The starting design is a nanobody that sits against a largely helical patch of the NTF2-related export protein from Steinernema, touching it with all three CDR loops.

Target sequence: MAAASALTKEDEEVCQSTNEFVKIYHKTVDQNRSRLNHLYCLQKATLVWNGTPVEGPDDIQAFWEKLPTSTHRMNTLDAQKMVVPNMDGILITITGNVTFDGPAGDHVFTHSLVLEKEDGIYKVRSDQYRFLD

Starting nanobody: QVQLQESGGGLVQAGGSLRVSCAASGRPFSDLSVAWFRQAPGKEREFLAAMGFDETTQYGDSVRGRFTISRDYAKNSVDLQLDGLRPEDTAVYYCAAGRGYVVRTYPERYAYWGQGTQVTVSS

Structure prediction before any mutation:
Amino acid sequence: MAAASALTKEDEEVCQSTNEFVKIYHKTVDQNRSRLNHLYCLQKATLVWNGTPVEGPDDIQAFWEKLPTSTHRMNTLDAQKMVVPNMDGILITITGNVTFDGPAGDHVFTHSLVLEKEDGIYKVRSDQYRFLD
Amino acid sequence: QVQLQESGGGLVQAGGSLRVSCAASGRPFSDLSVAWFRQAPGKEREFLAAMGFDETTQYGDSVRGRFTISRDYAKNSVDLQLDGLRPEDTAVYYCAAGRGYVVRTYPERYAYWGQGTQVTVSS
């Protein structure tokens, strides 16, 4: 009973914060990339960007910093508590449109993120970002 | 776990100013939403100010224009500047940190709390 009650409370907290996390993430990527590394786990964080892996929060931030300024617009968001043994995480799947300044232009994108608590705060453990068009 | 420590309270005359500070043990405030509340005897905790991960701020109506929340990077703290103090500002001032990145105004949305620092404003 106590373990089930703790999970239910955590589930409610996660549901309340998922939309807020994604808004913070997109705002950070679009407007303040110098703090993007703070949203990734220190241990073993990985981004796969259109098939290219980037490892570690600082390198992920540096990768985004080299891209033109972006504006992300989310169309859909789905979030689900992970049902995987020995993993306490959240799977988030986003679809939307992104505009990059300059010739990089407009794209339809999908972004899948696995969040995991690190020192009591959800951060990105792993994500995949892909243009669909 | 996050451990919070307030400092800077004290006695001040009406019209005066005071700065209270909140530091987190073992974690930079850059990752946390942080808020200040106060509680006078016999009253509920009152929201004063909050700052989120993206540095968005929000203020309670009773303190808008008089109190200023800010981050002190040298001290790794989140501070509240209290200006134009009045006797009714006398209270214990509490620092709180959230479970995530955004500001909230209700005390139950904050998971971590400091012990409080007394601010007393004399007539």

Every structure and every effect on binding described here comes from computation, with nothing measured. Residues are numbered sequentially along each chain, not by an antibody scheme.

The binder's Phe53 and Tyr101 both lie against target Ile24 and Leu39, and Tyr101 also reaches target Phe21, Ile121 and the backbone of Tyr122. Around them, binder Arg27, Asp31, Asp54 and Arg104 form salt bridges with target Asp119, Lys123, Lys27 and Glu20, respectively. This design is the first running best.

Round 1 changes aspartate 54 to lysine in CDR2. The aspartate rests against target Ile24 and pairs with Lys27. Predicted binding is far weaker, and the model cannot place the variant with confidence. A likely reason is that an attraction to target Lys27 has become a repulsion.

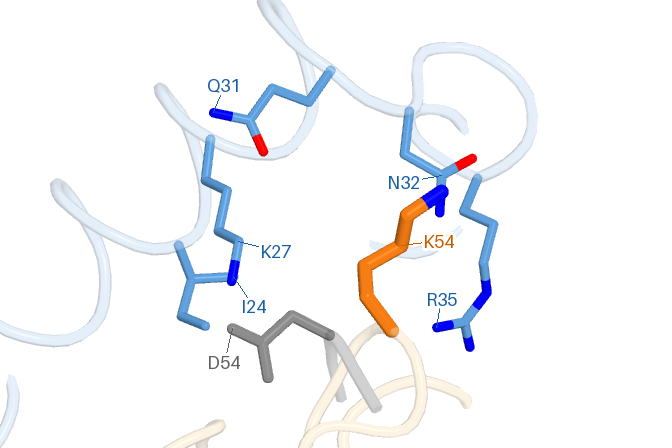
Aspartate 54 to lysine, overlaid on the earlier pose, with the old side chain gray, the new one orange, and target residues including Ile24 and Lys27 blue. Dashes in these pictures mark polar contacts in a single prediction; the text goes by what most predictions agree on, which may be fewer bonds.

Round 2 takes valine 102 to leucine in CDR3, where the valine leans on target Glu20 and Ile24. The edit is computed to be strongly unfavorable. No reliable pose emerges, but since both residues are hydrophobic, the trouble may be leucine's extra reach and different branching against the helix.

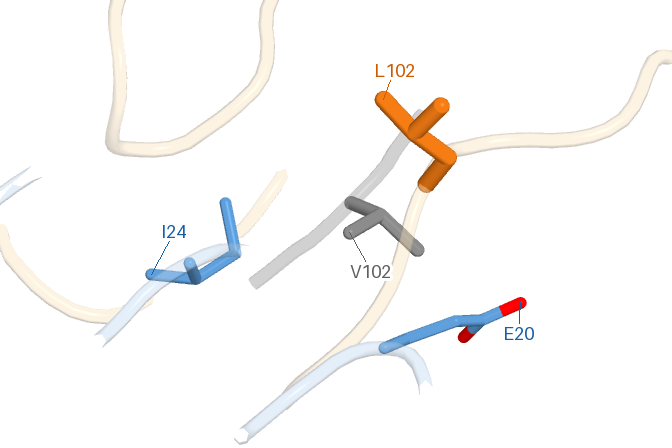
Valine 102 to leucine, overlaid on the earlier pose beside target Glu20 and Ile24.

Round 3 returns to the partner of target Lys27, changing aspartate 54 to glutamate. Predicted binding is much weaker, with the binder's placement left uncertain. Charge alone is evidently not enough, and one more methylene may carry the carboxylate past its best position.

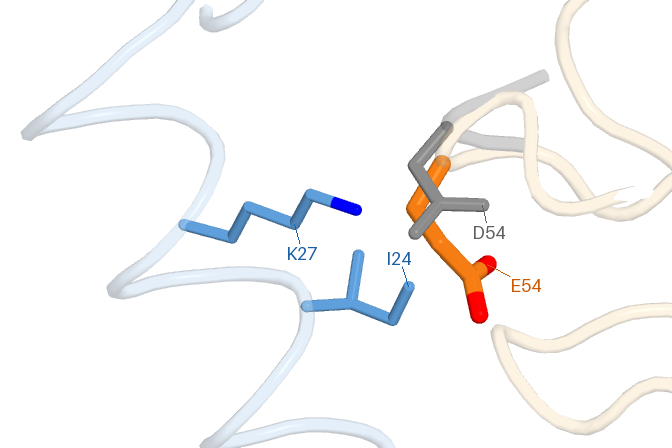
Aspartate 54 to glutamate, superposed on the earlier pose with target Ile24 and Lys27.

In round 4 the edit is aspartate 54 to leucine, replacing an acid that touches target Ile24 as well as Lys27. This is computed to be very unfavorable, and there is no trustworthy pose to inspect. Leucine has roughly aspartate's shape, which suggests that hydrophobic contact cannot substitute for the salt bridge.

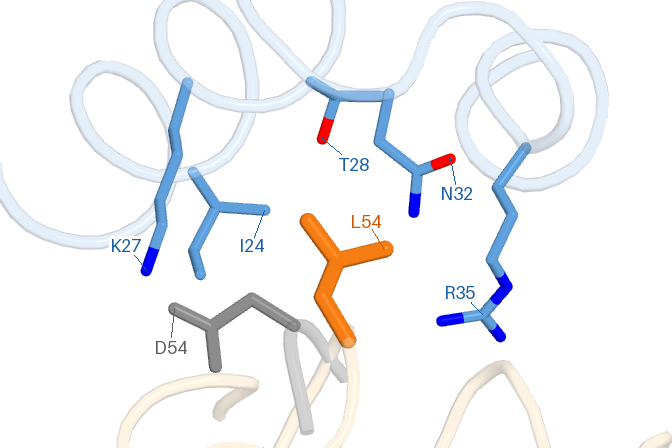
Aspartate 54 to leucine, laid onto the earlier pose near target Ile24, Lys27 and Thr28.

Round 5 changes phenylalanine 53 to lysine. This CDR2 ring nestles among target Ile24, Arg35, His38 and Leu39, while its backbone hydrogen-bonds to Arg35. Predicted binding is far weaker, and the complex loses its clear arrangement. Lysine probably fills the site poorly, besides bringing positive charge close to target Arg35.

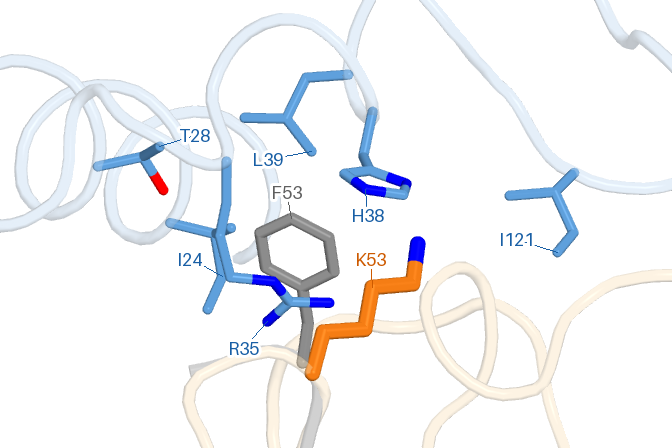
Phenylalanine 53 to lysine, overlaid on the earlier pose among target Ile24, Arg35, His38 and Leu39.

Round 6 takes aspartate 54 to tryptophan, again at the contact with target Ile24 and Lys27. The edit is computed to be highly unfavorable and yields no dependable pose. The large indole cannot form the salt bridge and may also crowd the helix. The starting design remains the running best.

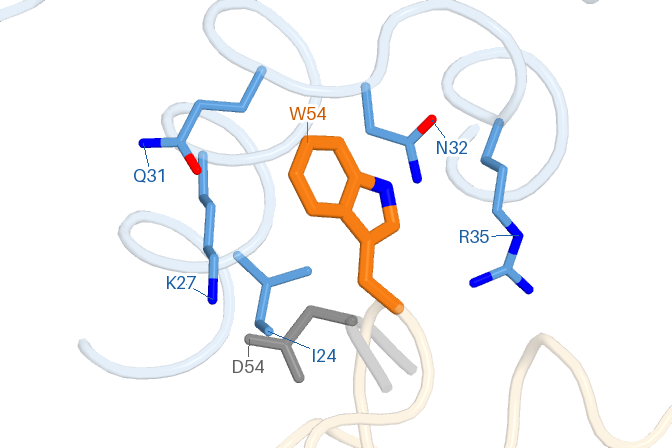
Aspartate 54 to tryptophan, superposed on the earlier pose near target Ile24, Lys27 and Arg35.

Round 7 changes arginine 99 to leucine in CDR3, where the arginine only grazes target Gly120 and Ile121. Predicted binding is stronger, and Leu99 joins the running best. The leucine brushes target Asp119 and Gly120 just as lightly, so contacts explain little. Perhaps a shorter, uncharged side chain is easier to accommodate beside this loop.

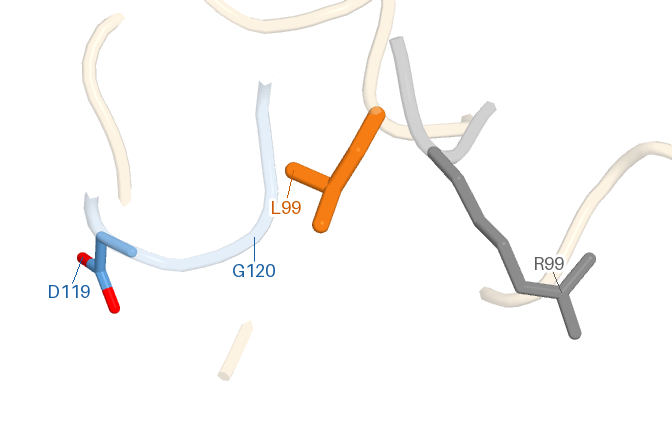
Arginine 99 to leucine beside target Asp119 and Gly120, with the old binder laid onto the new pose.

Next door, round 8 takes glycine 100 to serine. The glycine makes only glancing contact with target Ile121. The edit is computed to be favorable and is carried forward with Leu99. Serine lightly touches target Glu20 and Ile121, while binder Thr56 loses a hydrogen bond to target Lys27. The gain might come from a less flexible CDR3, since the contacts offer no clear cause.

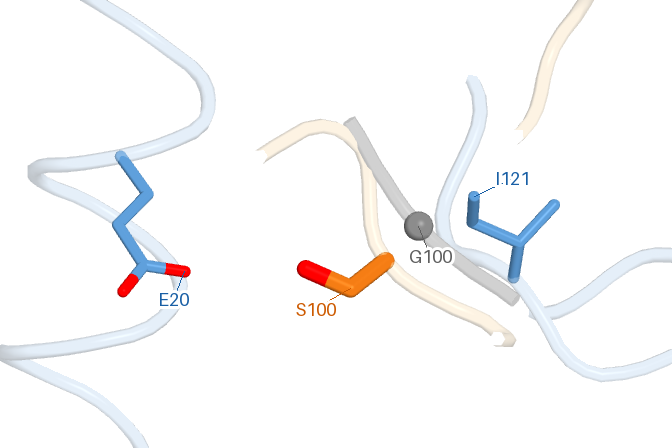
Glycine 100 to serine, shown with target Glu20 and Ile121.

Round 9 changes arginine 104 to serine, at the CDR3 salt bridge with target Glu20. Predicted binding is about the same, so the running best keeps its arginine. Ser104 makes no lasting contact, but target Glu20 gains a hydrogen bond from binder Ser100 and a salt bridge from binder Arg109. These substitutes plausibly cover the loss.

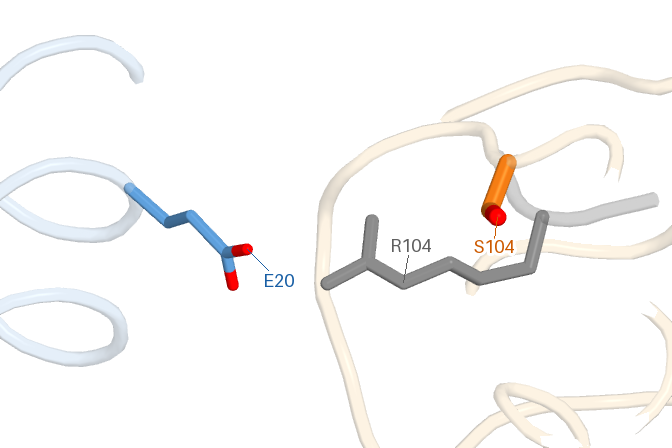
Arginine 104 to serine, shown with target Glu20.

In round 10 the edit is phenylalanine 53 to glutamine, replacing the ring held among target Ile24, Arg35, His38 and Leu39. Predicted binding is much weaker, and the model settles on no convincing pose. Glutamine is neutral, so the missing ring seems a better common explanation for this and the lysine result than charge.

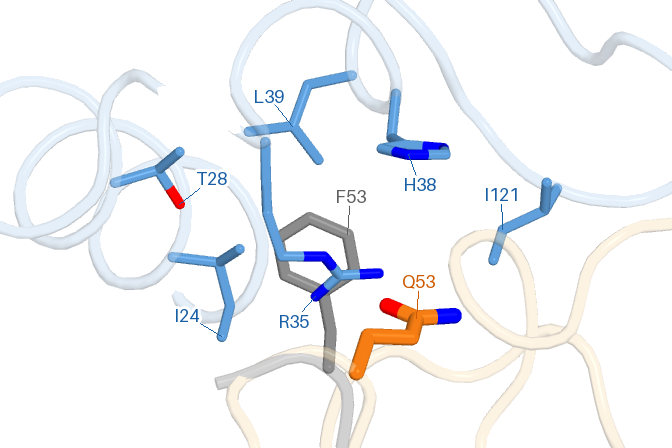
Phenylalanine 53 to glutamine, overlaid on the earlier pose among target Ile24, Arg35, His38 and Leu39.

Round 11 takes phenylalanine 53 to isoleucine within that same cluster of target side chains. It is computed to be strongly unfavorable, with the binder's position in doubt. Hydrophobicity apparently does not suffice, and a short, branched side chain may fail to span the surface that a flat ring covers.

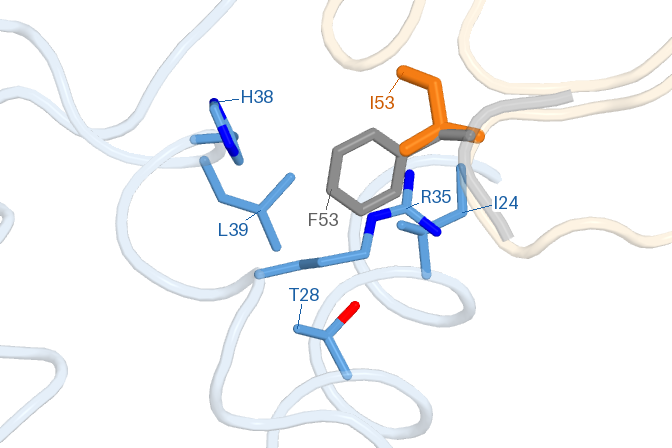
Phenylalanine 53 to isoleucine, with target Ile24, Thr28, Arg35, His38 and Leu39.

Round 12 changes valine 102 to arginine. In the running best, the valine sits against target Glu20. Predicted binding is far weaker. The arginine also lies against Glu20 but forms no salt bridge with it. Together with the leucine result, this suggests a position suited to a compact side chain.

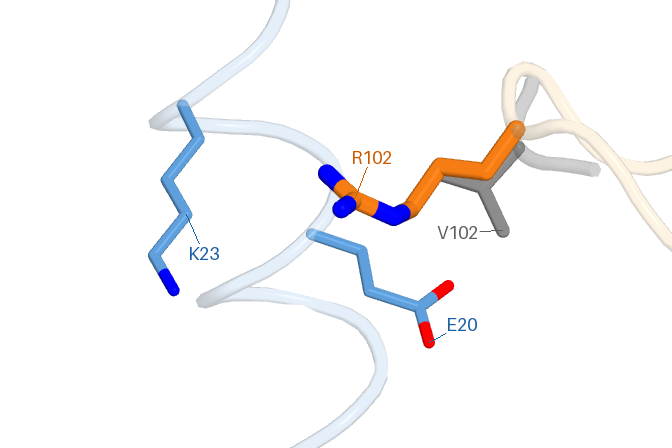
Valine 102 to arginine, beside target Glu20 and Lys23.

Round 13 takes leucine 99 to lysine, where the leucine now rests on target Gly120. The edit is computed to be unfavorable, and leucine stays. Lysine keeps that contact, so the contacts do not explain the difference. With both arginine and lysine faring worse than leucine, a flexible cation seems less welcome here, despite target Asp119 nearby.

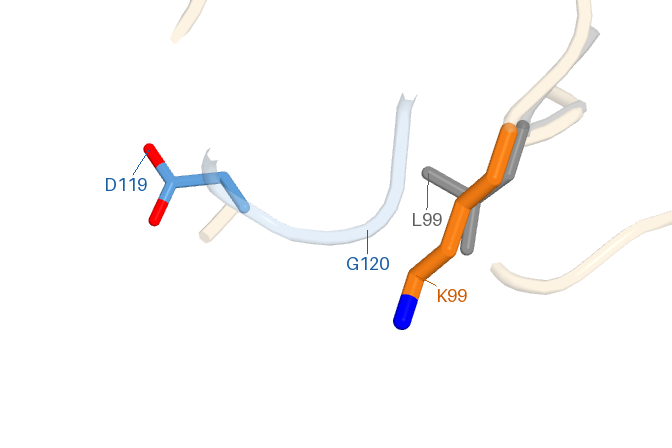
Leucine 99 to lysine, beside target Asp119 and Gly120.

Round 14 changes phenylalanine 53 to tyrosine, adding a hydroxyl to the ring that meets target Ile24, Arg35, His38 and Leu39. Predicted binding is much weaker. Yet tyrosine retains those contacts and adds a hydrogen bond to the backbone of target Arg35, so nothing in them accounts for the drop. Possibly, fitting the hydroxyl and stripping its water costs more than the bond repays.

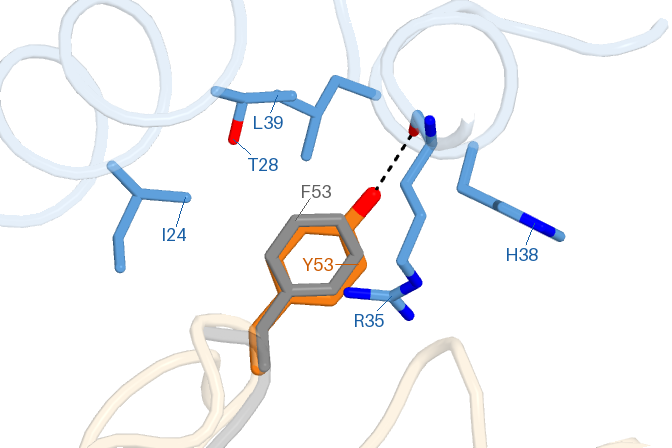
Phenylalanine 53 to tyrosine, among target Ile24, Thr28, Arg35, His38 and Leu39.

Round 15 takes proline 28 to threonine in CDR1, where the proline has no persistent contact with the target. Predicted binding is stronger, and the edit is kept. Threonine just reaches target Asp119, while binder Arg27 loses its hydrogen bond to that residue's backbone. So faint a contact hardly explains the gain, though removing proline's constraint may let the loop settle differently.

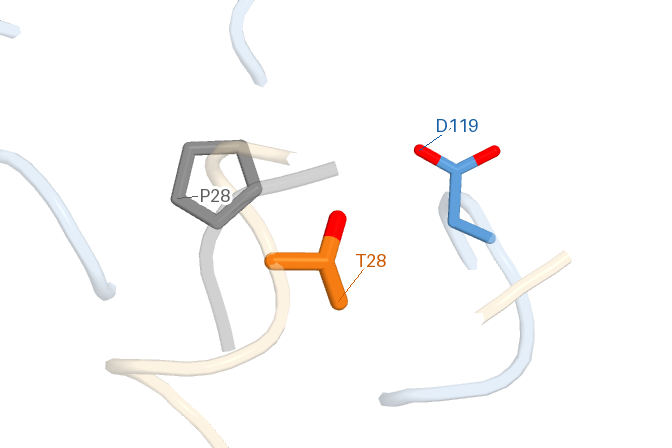
Proline 28 to threonine, shown with target Asp119.

The overall best design combines proline 28 to threonine, arginine 99 to leucine and glycine 100 to serine. Its predicted binding is far stronger than that of the starting design, and its interface is modelled with confidence.

Final nanobody: QVQLQESGGGLVQAGGSLRVSCAASGRTFSDLSVAWFRQAPGKEREFLAAMGFDETTQYGDSVRGRFTISRDYAKNSVDLQLDGLRPEDTAVYYCAAGLSYVVRTYPERYAYWGQGTQVTVSS

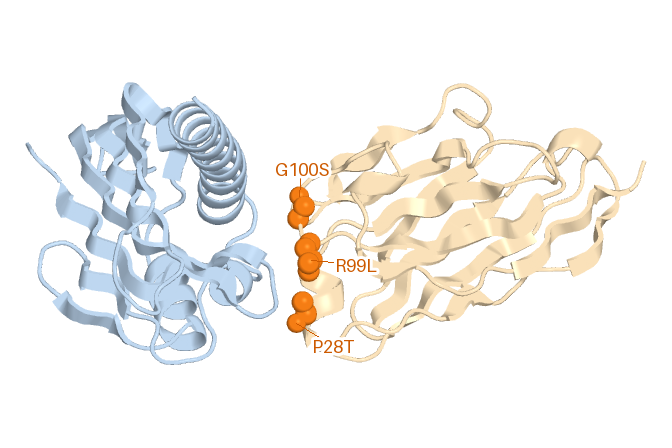
The final complex, with the target pale blue, the binder pale orange, and side chains that differ from the start as orange spheres.

For this target, the predictions favor an aromatic center over its Ile24 and Leu39. Binder position 53 wants phenylalanine, with lysine, glutamine, isoleucine and even tyrosine all to be avoided. Position 54 wants the short acid aspartate facing target Lys27, rather than a longer acid, a cation or a hydrophobe. At position 102, compact valine is preferred to leucine or arginine. Binder Tyr101 also carries much of the modelled interface, supported by Asp31 against target His38 and Lys123, although neither was edited.

The predicted gains lie at lightly touching loop positions of the binder: threonine over proline at 28, leucine over a long cation at 99, and serine over glycine at 100. Position 104 accepts arginine or serine, perhaps because other binder residues can engage target Glu20. The predictions thus favor keeping the closely fitted center intact while adjusting the loops around it.